Side-chain replacements in a nanobody against a Bacillaceae DUF5348 domain-containing protein

Target sequence: MKNSEGNFDDMPVGEIISYEHFLYLLDTGREIEFYFNNKEYFIGHHKEGRVLWQKQIQLSDYYNGDNRILLDTFKIESVTLRELINKEHLKISTVF

Starting nanobody (VHH): QVQLVESGGGLVQPGGSLRLSCVASGFTLSTYSVNWFRQAPGKEREFVAGVRWNDGATYYADSVKGRFTVSRDDAKNTVYLQMNSLKPEDTGVYYCKRAASPSGGSLWGQGTQVTVSS

Folding the sequences together gives this model.
Amino acid sequence: MKNSEGNFDDMPVGEIISYEHFLYLLDTGREIEFYFNNKEYFIGHHKEGRVLWQKQIQLSDYYNGDNRILLDTFKIESVTLRELINKEHLKISTVF
Amino acid sequence: QVQLVESGGGLVQPGGSLRLSCVASGFTLSTYSVNWFRQAPGKEREFVAGVRWNDGATYYADSVKGRFTVSRDDAKNTVYLQMNSLKPEDTGVYYCKRAASPSGGSLWGQGTQVTVSS
Repeated sequence: MKNSEGNFDDMPVGEIISYEHFLYLLDTGREIEFYFNNKEYFIGHHKEGRVLWQKQIQLSDYYNGDNRILLDTFKIESVTLRELINKEHLKISTVF
Repeated sequence: QVQLVESGGGLVQPGGSLRLSCVASGFTLSTYSVNWFRQAPGKEREFVAGVRWNDGATYYADSVKGRFTVSRDDAKNTVYLQMNSLKPEDTGVYYCKRAASPSGGSLWGQGTQVTVSS
């Protein structure tokens, strides 16, 4: 995926990042902690696949497919991650 | 109990080296990514370096690239941070952080002090 305005390999702590940057991180195997409405969420990459957490609460099934589909499937408060990213509602906490 | 414990900090002269250890107990570290962070007095905690669980890929803050090396030894349940060519601006408390698990959030160690001073 083309990065035309920044270095997607930089650590984007405290930043709001584009859908393309978020997808790049997922496609390169990264695990992402982010904030939404002052709560921290985590997209994990475990042996069982990728999954969305809020602390100990599992918010999605495990998923091992295309990350574009992941972002259209994983939801917080009934809103997809893709929509939340595009509306600039997610702020990166850290990337693993 | 489940914990991370950092060690290996200390007082060192500029240009010196230290090796930090982050030892996991109560769980198996091999399936978790681990990042190192540091915090200087009066500053926010900042990312330093990290290592991924599944492929061992490593990542570094620009300020430490070429000087620090993160590694893991899963047989010892340990992640290391080798710090070379230390500078006064590397002074701070160094923490390791494990990625979140299915059964809980992320896990922080208690920290180890690194002081780089003449």

Residues are numbered sequentially along each chain, not by an antibody scheme. All structures and outcomes here were predicted by a model, and none was measured.

The site combined strands bearing the target's E31, E33, F42, W53 and C-terminal F96 with loops around its M11, R30 and H46. The binder's S33, N35, K97 and A99 gathered around target F96, while CDR2 met the R30 and H46 loops and framework F47 rested on target M11. Each variant was compared with the template, the best design up to that point.

1. S33I/R52Y/P102A/S106D spanned all three CDRs. S33 had hydrogen-bonded to target E31, R52 had bonded to the target's T28 backbone, P102 had rested on target W53, and S106 had grazed target E33. The predicted verdict on binding was much worse. No reliable pose emerged, so the loss could not be traced to any one replacement.

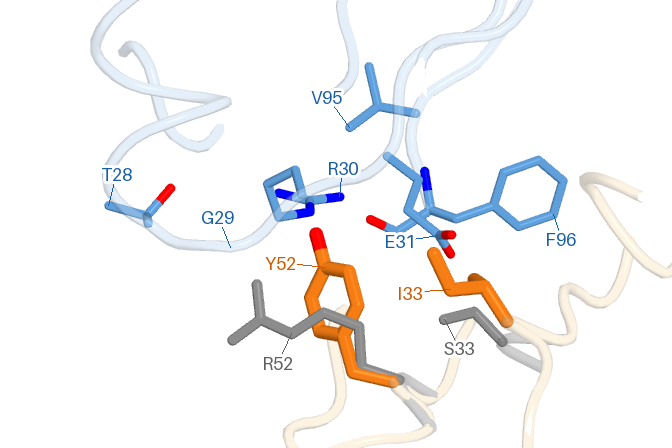
R52Y and S33I, laid onto the earlier pose near target T28, G29, R30, E31 and F96, with old side chains gray, new ones orange and target residues blue. Here and below, any dashes link polar atoms that lie close in one sampled model; the text counts only contacts that most of the models share.

2. S101G removed a CDR3 side chain that had no consistent target contact. The swap was predicted to give a stronger binder, and it became the template. G101 only brushed target W53, K55 and Q56, but binder N35, W53 and N54 gained hydrogen bonds to target T94, E31 and the H45 backbone, respectively. Glycine's flexibility may have let the binder settle more favorably.

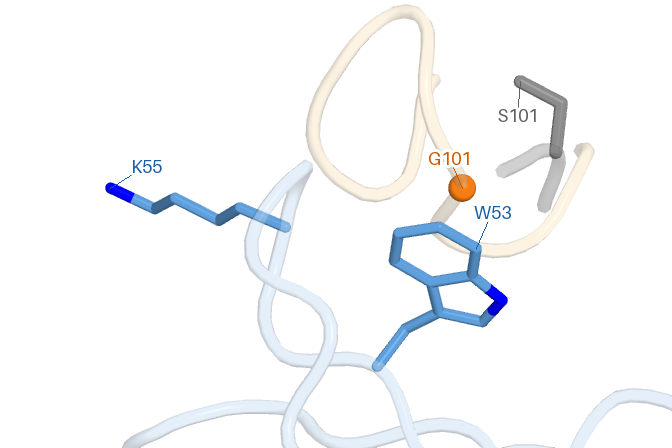
S101G with target W53 and K55.

3. S33E put an acid in CDR1, where serine had bonded to target E31 and lain against target F96. Modelled engagement fell far below the template's. No dependable pose was found, plausibly because two carboxylates would have been forced together.

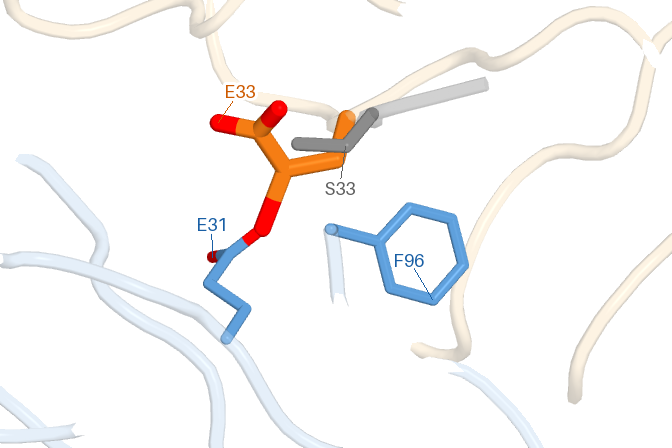
S33E with target E31 and F96.

4. S33F offered an aromatic ring in place of the same serine and its bond to target E31. The predicted interaction was greatly weakened. F33 pressed against target E31 and F96 without hydrogen bonding, and the three bonds gained with S101G disappeared. The ring probably needed more room than this spot allowed.

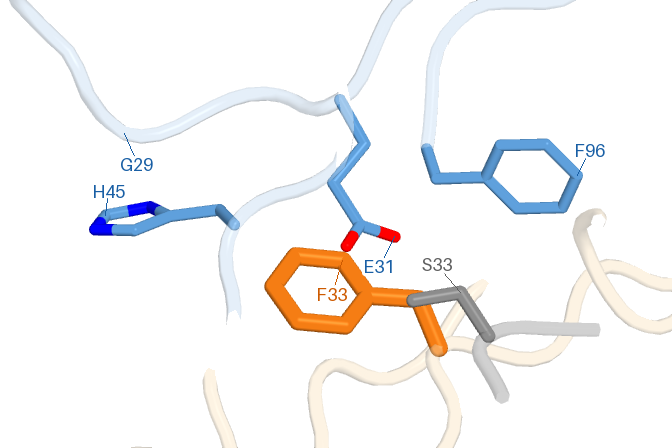
S33F with target G29, E31, H45 and F96.

5. A100N added an amide in CDR3, where alanine had leaned on target K55. The variant was predicted to be superior and became the template. N100 hydrogen-bonded to target E33, E40 and the K55 backbone, and lay against target F42. Pairing with those polar groups likely explained the gain in this setting.

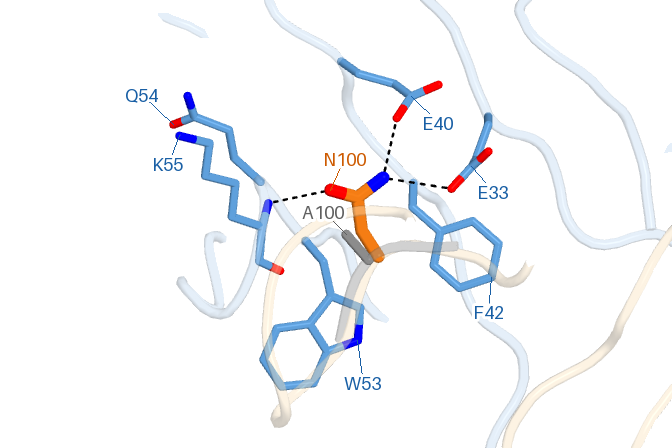
A100N with target E33, E40, F42 and K55.

6. S33K placed a positive charge where serine had bonded to target E31. It produced a large loss in predicted binding. K33 did form a salt bridge with E31, but binder N35, R52 and W53 each lost a hydrogen bond. Complementary charge apparently could not compensate for a long side chain in a tight space.

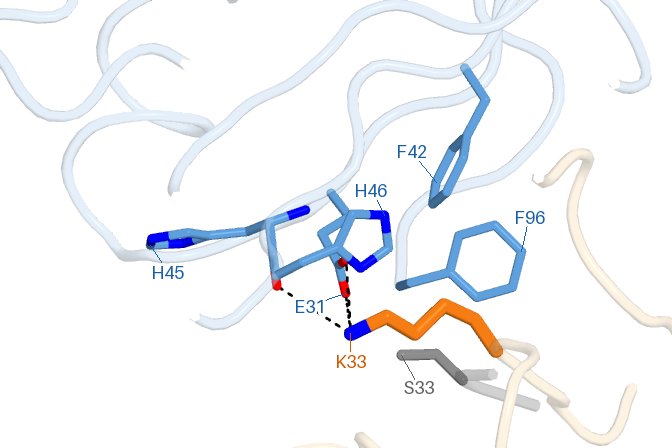
S33K with target E31, F42, H45 and F96.

7. N35F replaced a CDR1 asparagine that had bonded to target T94 and the V95 backbone while touching target F96. Computed binding worsened sharply. The ring contacted target M11, V95 and F96, but both hydrogen bonds went, as did the salt bridge from binder K97 to target E40. Hydrophobic contact seemed a poor substitute for asparagine's polar pairing.

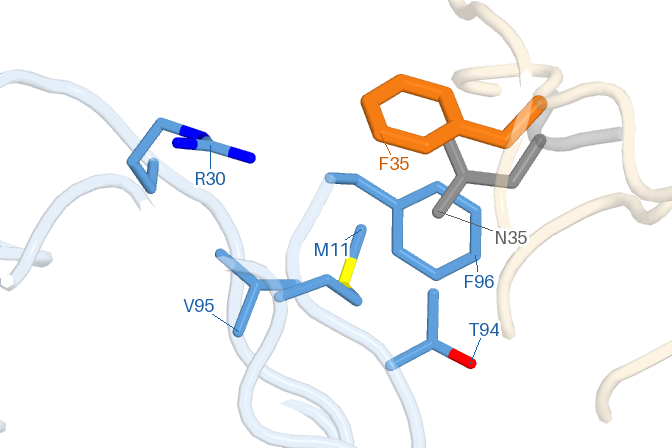
N35F with target M11, T94, V95 and F96.

8. S33T/N35S/R98N/G101D altered both CDR1 residues beside target F96, along with R98, which had skimmed target E33 and F96, and G101, by now bonded backbone to backbone with target K55. The result was expected to be a much weaker binder. The pose shifted, and although T33 kept the bond to target E31, S35 and D101 lost their predecessors' bonds. Any of these changes could have contributed.

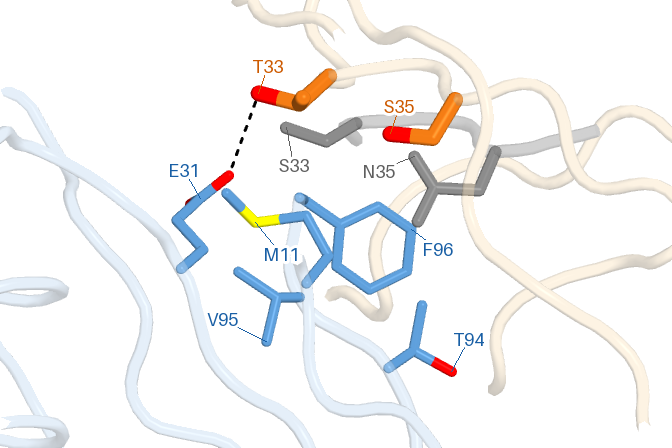
N35S and S33T with target M11, E31, T94, V95 and F96.

9. G105S added a side chain to a CDR3 glycine lying loosely beside target K55 and Q56. Predicted engagement was reduced relative to the template. S105 settled against K55, while binder G101 lost its backbone bond to that residue, suggesting a disturbed loop shape.

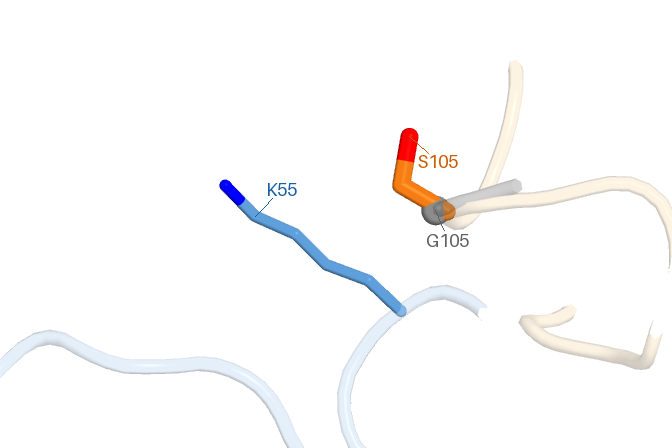
G105S with target K55.

10. N35S/P102E/G104E/G105S changed the asparagine bonded to target T94 and V95, the proline on target W53, and two glycines near target K55 and Q56. The modelled interaction was severely weakened. S35 made neither hydrogen bond, and E102 sat near the like-charged target E48. Both were plausible costs, though neither was isolated.

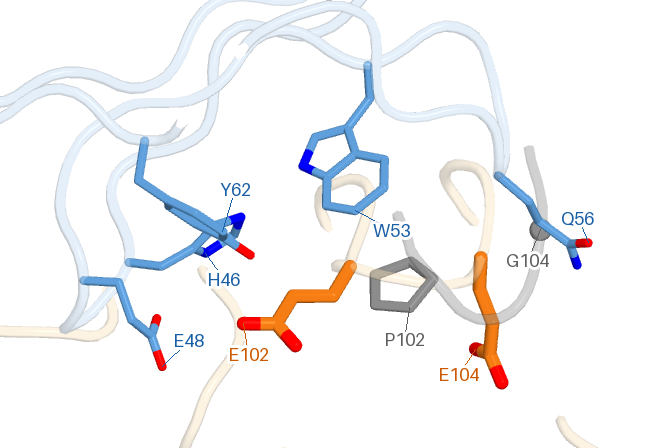
P102E and G104E with target H46, E48, W53 and Q56.

11. K97I removed the CDR3 lysine that had formed salt bridges with target E33 and E40. The variant was predicted to be inferior to the template. I97 touched target F96 but could not pair with either acid, which suggested that positive charge was useful here.

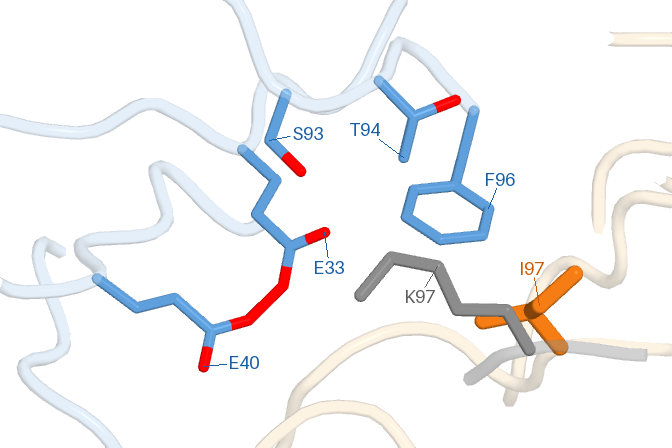
K97I with target E33, E40, S93, T94 and F96.

12. S106R lengthened a CDR3 residue that had hydrogen-bonded to target E40. It brought a steep drop in computed binding. R106 made a salt bridge with E40 and a hydrogen bond to target Y35, yet binder R52, W53 and N54 lost their existing bonds to target F96, E31 and H45. Accommodating arginine may have displaced CDR2.

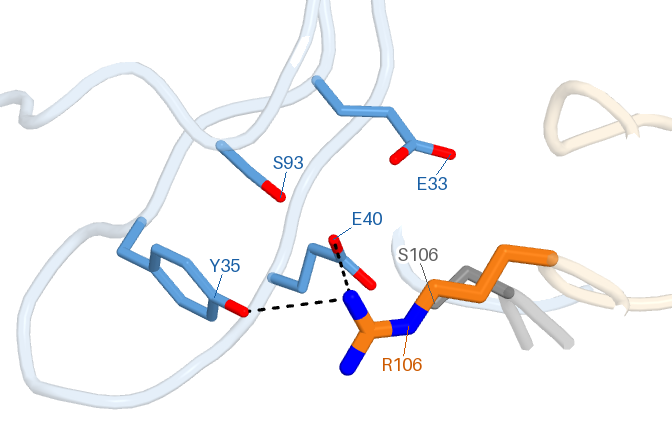
S106R with target E33, Y35, E40 and S93.

13. G101V put a branched side chain on the glycine bonded to the target's K55 backbone. Predicted binding was far worse. V101 hardly reached K55, the bond vanished, and the CDR2 contacts rearranged. Together with the earlier gain over serine, this suggested that the loop preferred no side chain here.

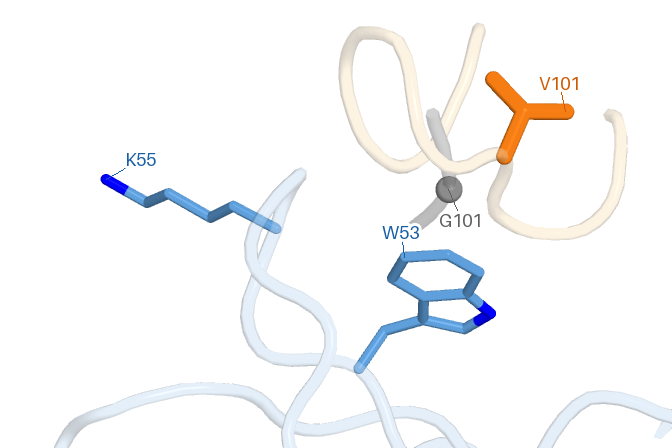
G101V with target W53 and K55.

14. W53Y/N54S/N100A/G104S changed CDR2 and CDR3 together. Binder W53 had bonded to target E31 and rested on H46, N54 had bonded to the target's H45 backbone, N100 had held its polar network, and G104 had grazed target K55 and Q56. The swaps were predicted to leave a much weaker binder. Y53 and S54 made only glancing contacts, and A100 kept just its contact with target F42. Hydrogen bonds had apparently been surrendered with little in return.

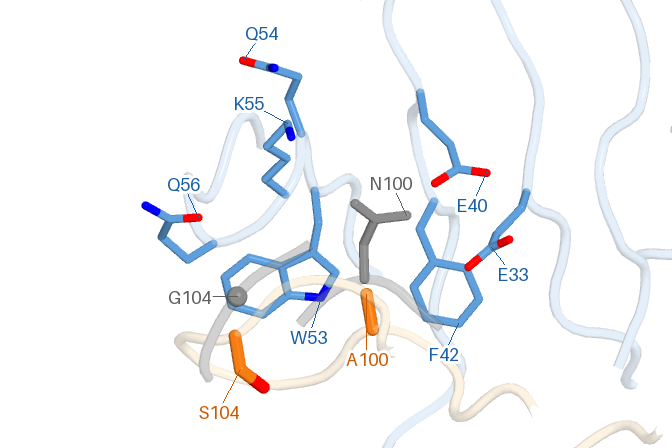
N100A and G104S with target E33, E40, F42, K55 and Q56.

15. S33T/V34F/Y59H/R98K replaced the serine bonded to target E31, the tyrosine against target R30, and two residues with only marginal contact to target F96. Modelled engagement was greatly reduced. T33 and H59 retained the old contacts, F34 made no consistent one, and binder N35, R52 and W53 each lost a hydrogen bond. The contacts did not reveal which replacement was responsible.

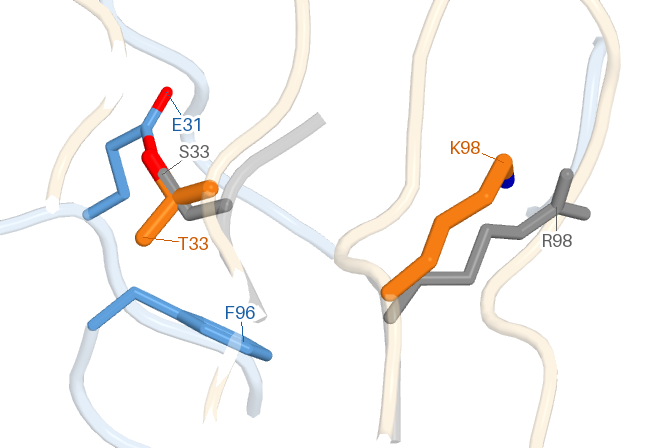
S33T and R98K with target E31 and F96.

16. S33G/R52L/A99P/S106D involved three hydrogen bonders: S33 to target E31, R52 to the target's G29 and F96 backbone, and S106 to target E40. A99 had lain against target E33, F42 and F96. The predicted interaction was weakened. L52 and P99 still touched F96, but those hydrogen bonds were gone, and D106 faced target E33 and E40. Lost pairing and charge repulsion probably both counted.

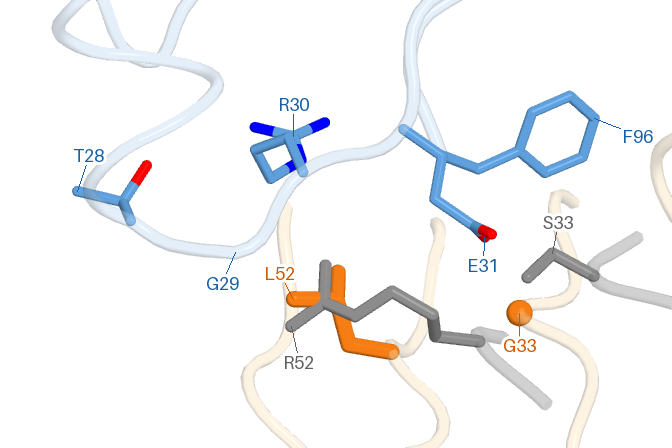
R52L and S33G with target G29, R30, E31 and F96.

17. V34L/W53Y/N54I/N100A changed a valine that had grazed target F96, the CDR2 pair bonded to target E31 and H45, and the asparagine bonded to target E33, E40 and K55. The variant was predicted to be superior and became the template. Y53 rested on target H46, I54 lay across target H45, H46 and K47, and A100 touched target F42. Variant 14 had shared W53Y/N100A, so the difference lay in V34L, N54I or leaving G104 alone. The broad nonpolar contact of I54 was a plausible, unproven explanation.

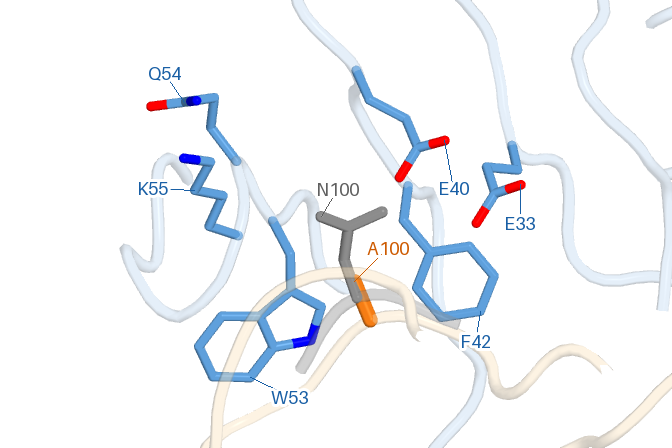
N100A with target E33, E40, F42 and K55.

18. N35I/R52K/A99E/S106T replaced three residues contacting target F96, including the hydrogen-bonding N35 and R52, plus the serine bonded to target E40. It produced a large loss in expected binding. I35 made no hydrogen bonds, K52 kept only the one to target G29, T106 lost target E40, and E99 approached the like-charged target E33. The costs were probably shared.

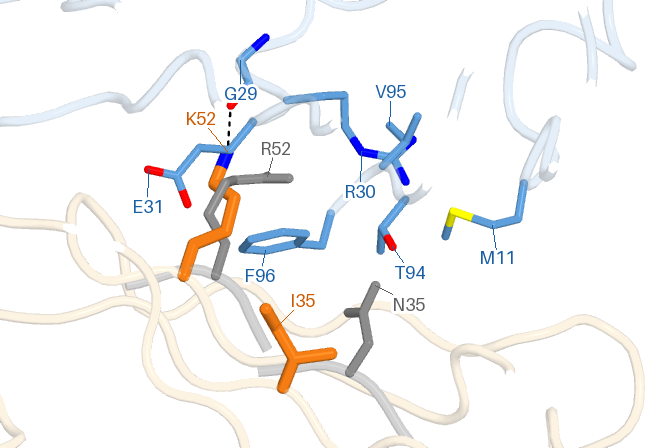
R52K and N35I with target G29, R30, T94, V95 and F96.

The best design was variant 17, which carried V34L/W53Y/N54I/S101G, with position 100 back at alanine. It had a confidently modelled interface and was predicted to bind far better than the start.

Final sequence: QVQLVESGGGLVQPGGSLRLSCVASGFTLSTYSLNWFRQAPGKEREFVAGVRYIDGATYYADSVKGRFTVSRDDAKNTVYLQMNSLKPEDTGVYYCKRAAGPSGGSLWGQGTQVTVSS

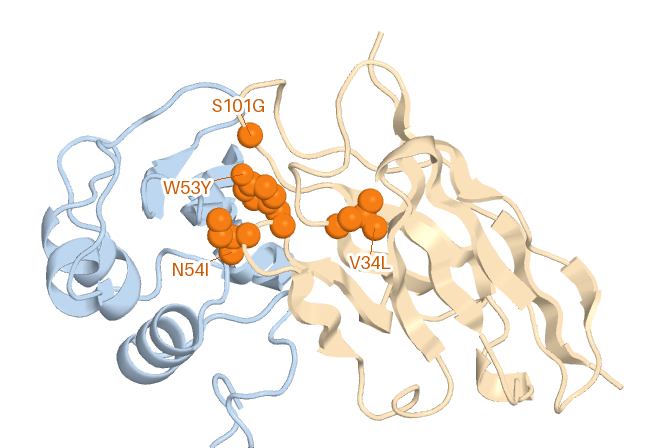
The final complex, with the target pale blue, the binder pale orange and side chains that differ from the start as orange spheres.

The predictions favored a close polar fit around target F96: a small serine at binder position 33 bonding to target E31, and asparagine at 35 bonding to target T94 and the V95 backbone. They favored lysine at 97 and serine at 106 facing the acidic patch of target E33 and E40, with glycines at 101 and 105 near target K55. Binder R52, A99 and P102 also carried contacts, though none was varied alone. Against the target's H45–K47 stretch, tyrosine at 53 and isoleucine at 54 were favored as part of a combination, in which alanine sufficed at 100.

The predictions disfavored bulk or charge at binder positions 33 and 101 as far as tested, a large hydrophobe at 35, and arginine at 106. Acids placed near the target's glutamates appeared only in losing variants, and even a new salt bridge did not help when neighboring hydrogen bonds were lost.